The target is a transmembrane protein from Sinorhizobium medicae.

Target sequence: MWRVGSLLGGVACMIAAGWIGYSYRAGDTLFEPILAFLGLFGAWAFAETKAVAPEPRTALLHPHDVVLGQKVRDCFTERNKRYLRENSFGASFRYASLDFVRDFLERQGPEHEFENASLDNLVAEISQKAAALCERIDQYGNPISHRDEWWSLAPEQERISDWHSKETSQKIAEVDRLADEVAEAADAFERTFRKLSPESYLGGANV

Starting binder sequence: SFKEFVRRILDRFRDFKDDFLDFFLRNFPPGSRGPEPSLKSRILYRLERFFLRFFYYIEKFLEFLLQ

The two are predicted to dock like this:
């Protein structure tokens, strides 16, 4: 099914990108065109999510899905999501602080698959982002101690200096972005799970 | 022997370094992406880098003595 609003949003985003390029070339301030682009891209992304057909109503969530959803909530607590959003990977961080992400990724196979397609897709998105985050940390990171407890994305020479190379800064920004994306994907799952299983929330927030 | 003595000192220094960094980074985390980086966050980041530099040079000196 075609969605005209999504098409128009995409065209508007391309026009805003051209405006940014023109303003850069003209030497004008880039604040206004960048803000306009972010607003149009945000509106377009929101419209794309609304264009997705709603999942057909089901009478009750499968009991297996309720159990699995609770396990996802127990893994991505508010504290753990706050760590993902607020920790700067440009400073030293504890490797084990991401064990909850690694534990989540180890839970694969048919016994961990959701029967509800919407929840299954949302978990797959969490898994994709989480795998990318852990892969980049392991690829870019180095222990800063011989017990391997504390890690840094900066090589040793940059850790003892007052600056990071452009390459290191880009790696840090990539990891920071991936951490934000994991937390965002976990929130998206939780919002949908709350709607499908309000009984799971009768005791209050998950800790 | 002298080298055994230096090795014991190096091992204890590495344990102290790890314990100190664990204490410091747990209680005074320098990295935050939250609202506007505060002066506190910038000072803690500089302190972390100072401690890493300090430990690096001492450790390298002790390693040199073991050659």
């Amino acid at each position: 099914m075609w969605r005209v609003g999504s098409l128009l949003g995409g065209v508007a985003c391309m026009i805003a990108a051209g405006w940014i390029g023109y303003s850069y070339r003209a030497g004008d301030t880039l604040f206004e065109p960048i803000l306009a682009f972010l607003g149009l891209f945000g509106a377009w992304a929101f419209a794309e999510t609304k264009a997705v057909a709603p999942e057909p109503r089901t009478a009750l969530l499968h009991p297996h899905d309720v159990v699995l959803g609770q396990k996802v909530r127990d893994c991505f607590t508010e504290r753990n999501k706050r760590y993902l959003r607020e920790n700067s990977f440009g400073a030293s961080f504890r490797y084990a602080s991401l064990d909850f992400v690694r534990d989540f990724l180890e839970r694969q196979g048919p016994e961990h698959e959701f029967e509800n397609a919407s929840l299954d897709n949302l978990v797959a998105e969490i898994s994709q982002k989480a795998a990318a985050l852990c892969e980049r940390i392991d690829q870019y990171g180095n222990p800063i101690s011989h017990r391997d407890e504390w890690w840094s994305l900066a090589p040793e020479q940059e850790r003892i200096s007052d600056w990071h190379s452009k390459e290191t800064s880009q790696k840090i920004a990539e990891v920071d972005r991936l951490a934000d994306e994991v937390a965002e994907a976990a929130d998206a799952f939780e919002r949908t799970f709350r709607k499908l299983s309000p009984e799971s929330y009768l005791g209050g927030a998950n800790v | 022997s002298f080298k055994e003595f230096v090795r014991r000192i190096l091992d204890r220094f590495r344990d102290f370094k790890d314990d100190f960094l664990d204490f410091f980074l747990r209680n005074f985390p320098p990295g935050s992406r939250g609202p506007e980086p505060s002066l506190k966050s910038r000072i803690l980041y500089r302190l972390e880098r100072f401690f890493l530099r300090f430990f690096y040079y001492i450790e390298k000196f002790l390693e040199f003595l073991l050659q």

All structures and binding outcomes here are computational predictions, and none has been measured.

What does R49Y do to the starting binder, our first reference? Binder R49, on helix 2, rests against target R159 and hydrogen-bonds to H164 and the backbone of E158 and S161.

The mutation is predicted to be neutral, so the reference stays. The tyrosine lies along target R159 through D162, and this broader packing may offset the loss of the hydrogen bonds and of several neighbouring polar contacts.

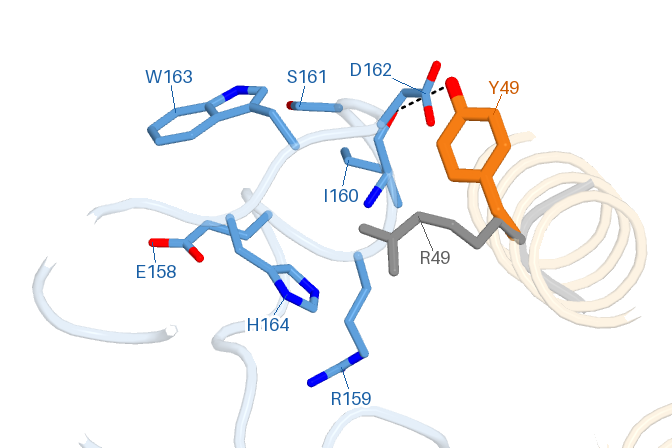
R49Y beside target E158 through H164, with the old side chain gray, the new one orange and target residues blue. In every panel, a dashed line is a polar contact in that particular model; the description keeps to bonds found in a majority of the models.

How about Y45S with R49K? Besides shortening the arginine, this removes a helix 2 ring that touches target A91 and hydrogen-bonds to target H164.

By the model, the mutant is about as likely to bind as the reference, and it is not kept. Its placement on the target is uncertain, so this is weak evidence that either mutation is harmless.

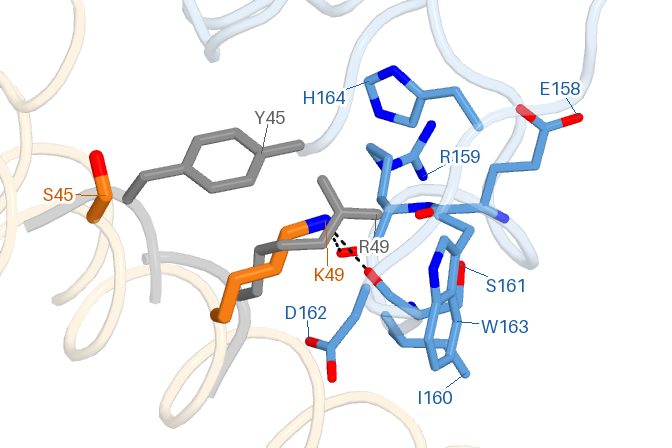
R49K and Y45S near target E158 through H164.

What happens when R14Y joins Y45F? Binder R14, on helix 1, leans on target H146, while binder Y45 reaches target A91 and H164.

The pair is predicted to be beneficial and becomes the reference. Binder Y14 still meets target H146, and binder F45 keeps target A91 but loses the hydrogen bond. Binder R26, R46 and R49 gain contacts with target W150, D162 and H164, respectively. Better surrounding packing may help, though neither mutation can be credited alone.

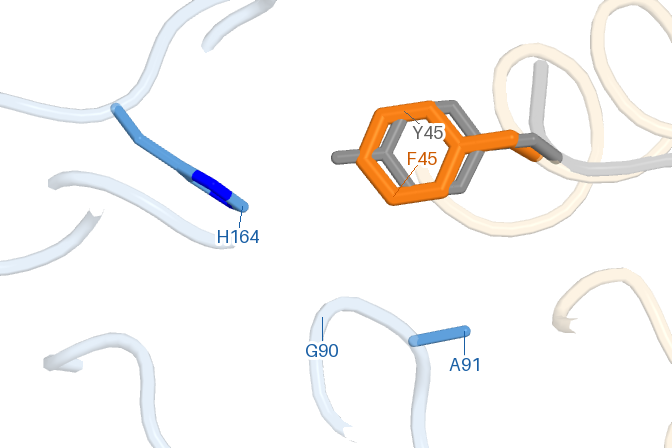
Y45F with target G90, A91 and H164.

How do S32N, R33D and R53V fare together? In the binder's loop, S32 grazes target E86 and S88, while R33 hydrogen-bonds along the target backbone from L84 to N87 and forms salt bridges with D176 and D180. Binder R53, on helix 2, contacts target I160 and D162.

This mutant is far less likely to bind, by the model, and is dropped. No reliable pose emerges. A plausible cause is repulsion between binder D33 and the target's aspartates, although the other mutations may contribute.

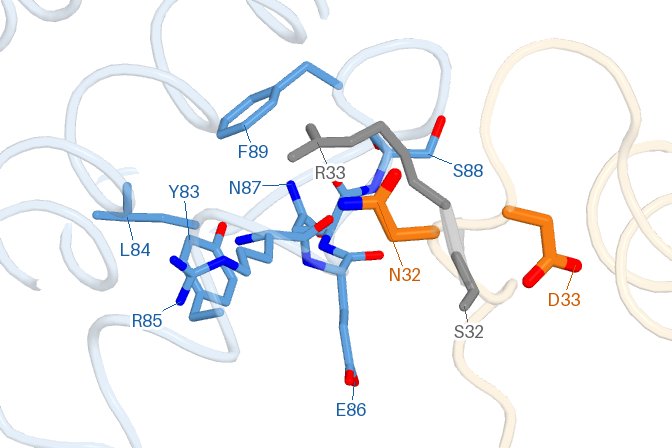
R33D and S32N, laid onto the reference's pose beside target Y83 through F89.

What about R49Q alone? In the reference, this arginine packs against target R159 and H164 and hydrogen-bonds to H164 and the E158 backbone.

The change is predicted to be deleterious, so arginine remains. Glutamine offers only a hydrogen bond to the target's S161 backbone. Since uncharged tyrosine is tolerated in the starting binder, lost packing seems a better explanation than lost charge alone.

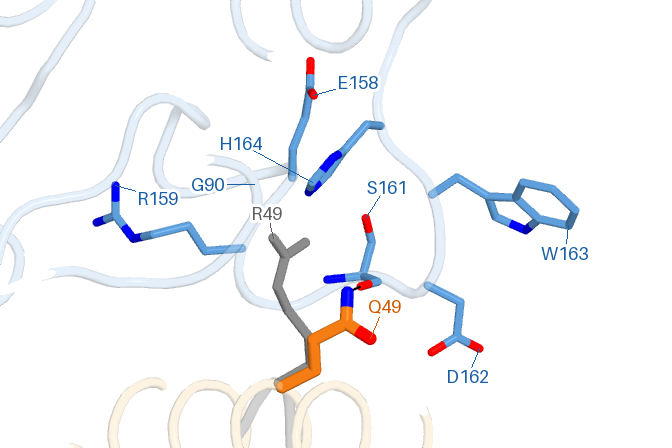
R49Q among target G90, E158, R159 and S161 through H164.

What follows from Y14G with D18Y? On helix 1, binder Y14 touches target H146. Binder D18 nestles against target S145 through R147, with backbone hydrogen bonds and a salt bridge to R147.

The pair is predicted to be strongly deleterious and is discarded. The model cannot place it with confidence. Tyrosine probably cannot reproduce the aspartate's compact polar fit, and glycine may weaken the helix as well as remove a contact.

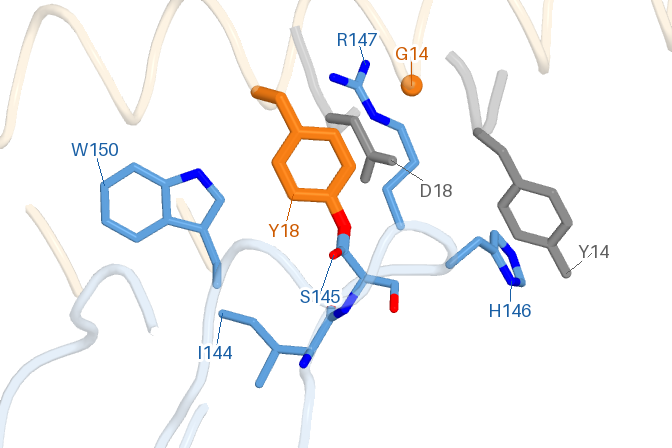
D18Y and Y14G near target I144 through R147 and W150.

Do R8E and R33K change the picture? Binder R8, on helix 1, has no lasting target contact, whereas binder R33 joins the target's L84 to S88 stretch and its D176 and D180.

Together they are predicted to be neutral, and the reference stands. Binder E8 stays out of the interface. The lysine retains the packing, some backbone hydrogen bonds and the salt bridge to target D180, suggesting that either long, positive side chain suits this acidic site.

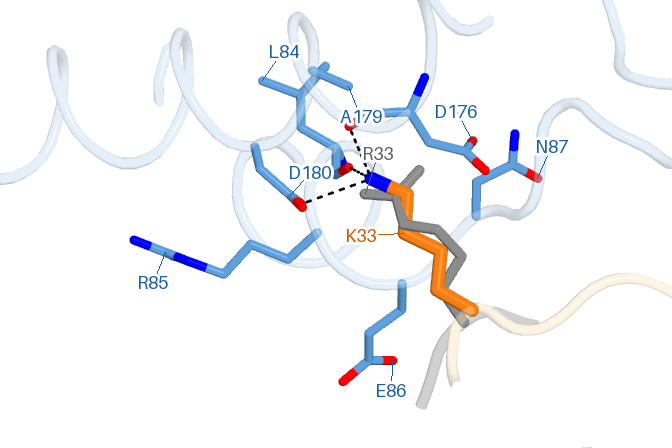
R33K with target L84 through N87, D176, A179 and D180.

What is the effect of F45L, which replaces the binder ring lying against target A91?

The model finds this mutant less likely to bind, and phenylalanine stays. Leucine still reaches A91, but binder R26, P30 and R46 lose contacts with target W150, A91 and D162, even as binder Y56 gains a hydrogen bond to target Q157. The ring may help seat the wider interface.

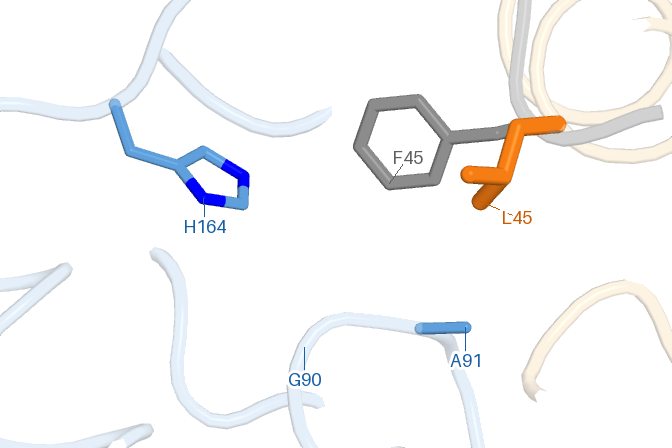
F45L beside target G90, A91 and H164.

Where do R12F, F45T and R49K lead? Binder R12, on helix 1, makes no stable contact; binder F45 covers target A91, and binder R49 engages target E158, R159 and H164.

The combination is predicted to be deleterious and is set aside. Neither F12 nor T45 of the binder holds a target contact, and the lysine hydrogen-bonds to the target backbone at E158, R159 and S161 without the arginine's packing. Thinner packing may be responsible, but the individual effects cannot be separated.

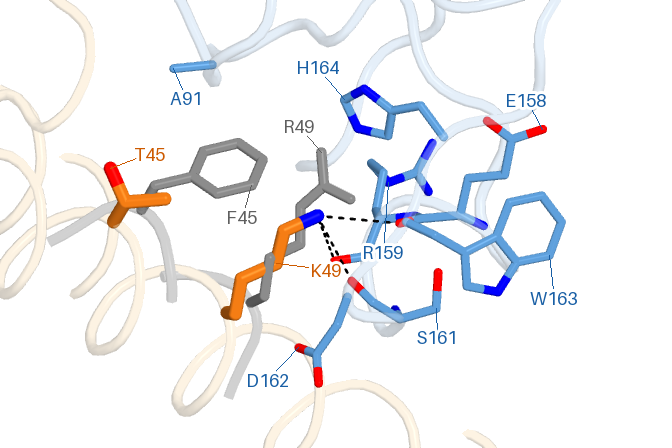
R49K and F45T near target A91, E158, R159 and S161 through H164.

How does the binder respond to D18S, R26K and R49L? Its D18 sits against target S145 through R147, its R26 on helix 1 against target R94 and W150, and its R49 against target R159 and H164.

Binding becomes much less likely, by the model, and the reference is unchanged. Without a trustworthy pose the cause is conjecture, but serine lacks the aspartate's charge, and leucine's side chain cannot form hydrogen bonds.

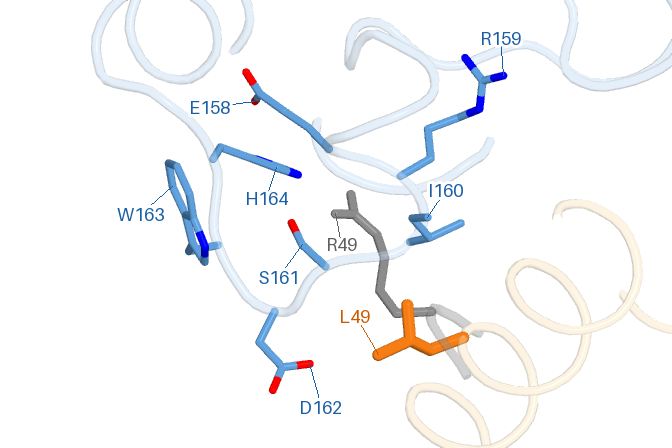
R49L alongside target E158 through H164.

What comes of D15E, S32E and R33K? Binder D15, on helix 1, forms a salt bridge with target R147. Binder S32 skims target E86 and S88, and binder R33 pairs with target D176 and D180.

This mutant is more likely to bind, by the model, and takes over as the reference. Binder E15 keeps the salt bridge, binder E32 remains peripheral, and binder K33 pairs with target D180. These similar contacts do not explain the gain.

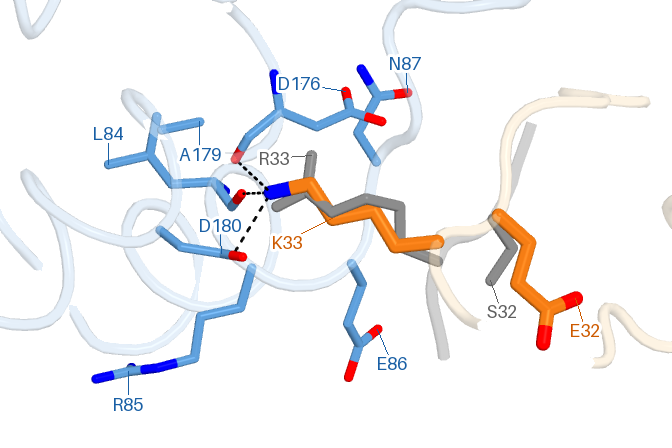
R33K and S32E near target L84 through N87, D176, A179 and D180.

What if F45N puts a small polar residue where the binder's ring meets target A91?

The prediction is deleterious, and the mutation is not adopted. Asparagine has no steady partner. Binder E48 loses its packing against target S92, and binder R49 trades packing against target R159 and H164 for S161. As with leucine, removing the ring seems to unsettle its neighbours.

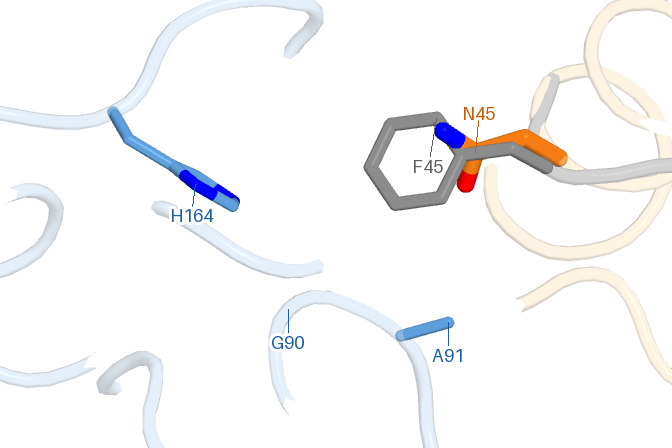
F45N with target G90, A91 and H164.

How does P30G play out? This proline in the binder's loop rests on target A91.

It is predicted to be beneficial, giving a new reference. Glycine only brushes A91, and binder E15 loses its salt bridge to target R147, so the contacts offer no clear explanation. Perhaps a more flexible loop settles more easily against the target.

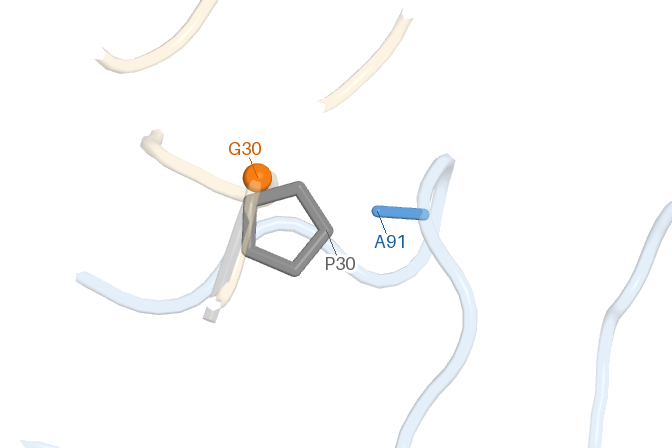
P30G next to target A91.

What do K17Q and L25F do on helix 1? Binder K17 hydrogen-bonds to the target's I144 backbone, and binder L25 fits against target S92 and W150.

By the model, the mutant is far less likely to bind, and both mutations are left behind. Glutamine hardly reaches I144, phenylalanine keeps the leucine's partners, and binder R46 loses its salt bridge to target D162. The missing hydrogen bond, the added bulk or both could be at fault.

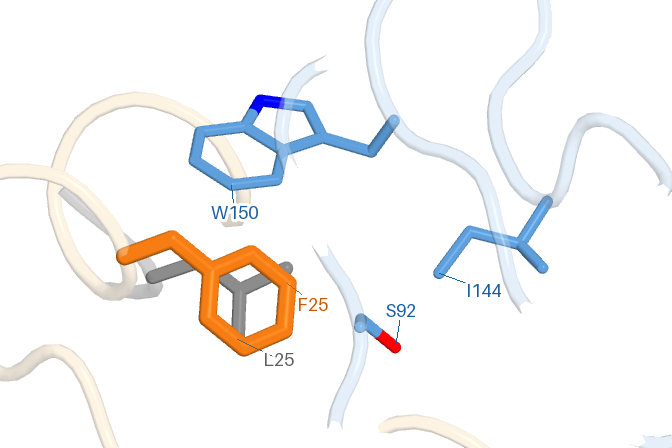
L25F beside target S92, I144 and W150.

Does R12A matter? This helix 1 arginine has no persistent contact with the target.

The mutation is predicted to be neutral and is not carried forward. Alanine makes no contact either, which may be why it is tolerated. Binder E15 and D18 gain salt bridges to target R147, with no evident benefit.

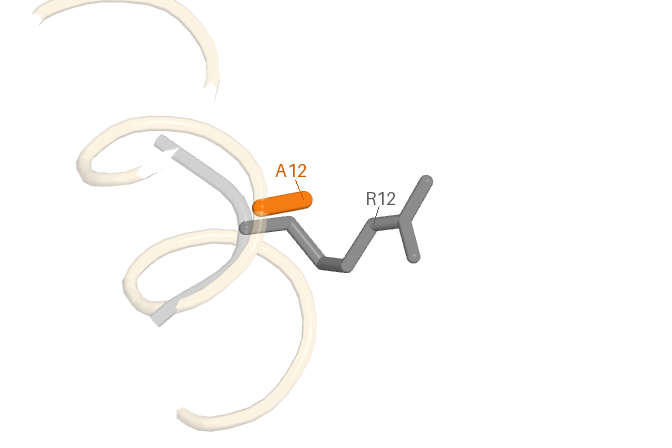
R12A, with no target residue close enough to be drawn.

What results from D22R, G31L and E32D? Binder D22, on helix 1, hydrogen-bonds to target W150 and lies near the like-charged target E149. Binder loop residues G31 and E32 lightly touch the target around E86 and S88.

The set is predicted to be strongly deleterious, so the reference holds. No dependable pose is found. Arginine might seem to suit target E149, but it could disrupt the bond to W150, and leucine could restrict a loop shape that glycine allows.

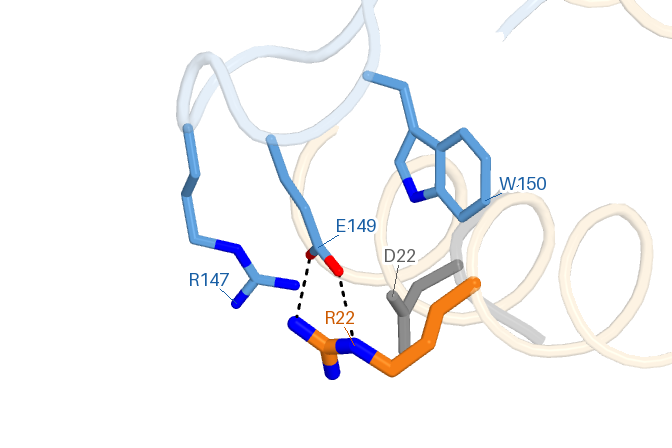
D22R near target R147, E149 and W150.

And L44A, R46K and F54I, all on helix 2? Binder L44 and F54 have no regular target partners, while binder R46 forms a salt bridge with target D162.

The model makes this mutant more likely to bind, and it becomes the reference. Alanine and isoleucine remain outside the interface, and lysine scarcely meets D162. The contacts leave the gain unexplained; an effect on the binder's own fold is possible.

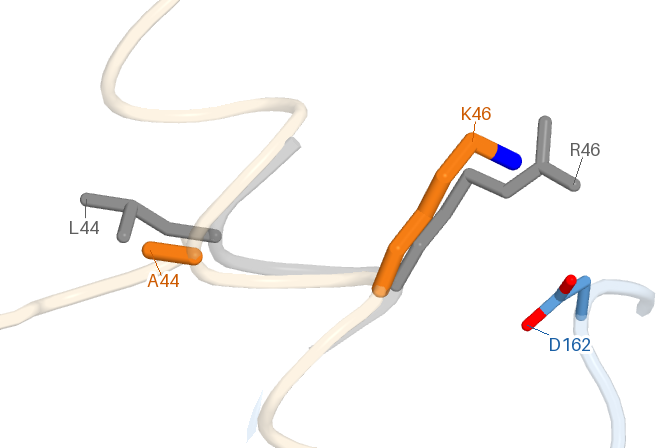
R46K and L44A with target D162.

What happens with D18E, R26K and G30R? Binder D18 hydrogen-bonds to the target backbone at H146 and R147, binder R26 lies against target R94 and W150, and binder G30 just reaches target A91.

These mutations are predicted to be highly deleterious and are not kept. Glutamate adds a hydrogen bond to target S145, arginine bonds to target S92, and binder D22 gains a salt bridge to target R94. However, the new lysine loses the packing at position 26, and binder K17, L25 and K33 each lose a contact. The new bonds may come at the expense of the overall fit.

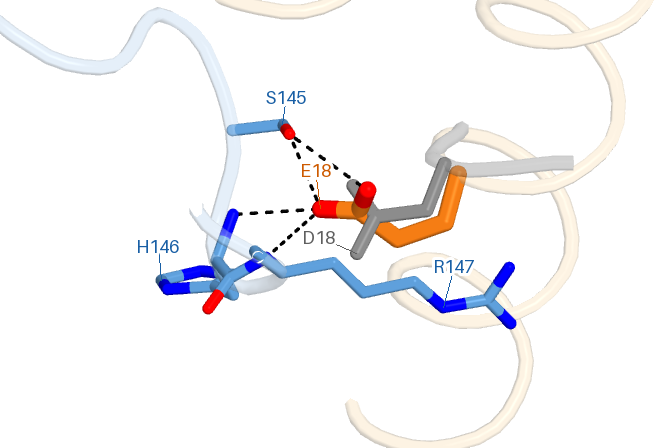
D18E beside target S145, H146 and R147.

The best design overall carries R14Y, D15E, P30G, S32E, R33K, L44A, Y45F, R46K and F54I. By the model, it is far more likely to bind than the starting binder, and its interface is confidently predicted.

Final binder sequence: SFKEFVRRILDRFYEFKDDFLDFFLRNFPGGEKGPEPSLKSRIAFKLERFFLRIFYYIEKFLEFLLQ

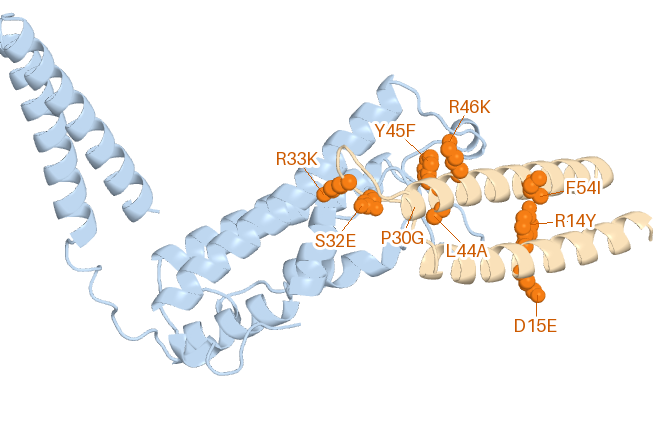
The final complex, with the target pale blue, the binder pale orange and side chains that differ from the start as orange spheres.

On binder helix 1, the predictions favor keeping aspartates at 18, 19 and 22 against target S145 through R147 and W150. Around them, binder Y14 packs against target H146, binder K17 bonds to the target's I144 backbone, and binder L25 and R26 cover target W150. Much of this evidence comes from combined mutations, so individual requirements remain uncertain.

In the binder's loop, they favor glycine over proline at 30 and a long, positive side chain at 33, facing target D176 and D180. On helix 2, they favor phenylalanine at 45 against target A91 and a large residue at 49, such as arginine, against target R159. Binder E48 bonds to target S92, while binder R53 and Y56 cover target I160.

The predictions argue against leucine or asparagine at binder position 45 and glutamine at 49. Less directly, they also discourage an acid at 33, replacing D18 or D22, and combining K17Q with L25F. Extra hydrogen bonds or salt bridges do not by themselves improve predicted binding, especially when existing packing is lost.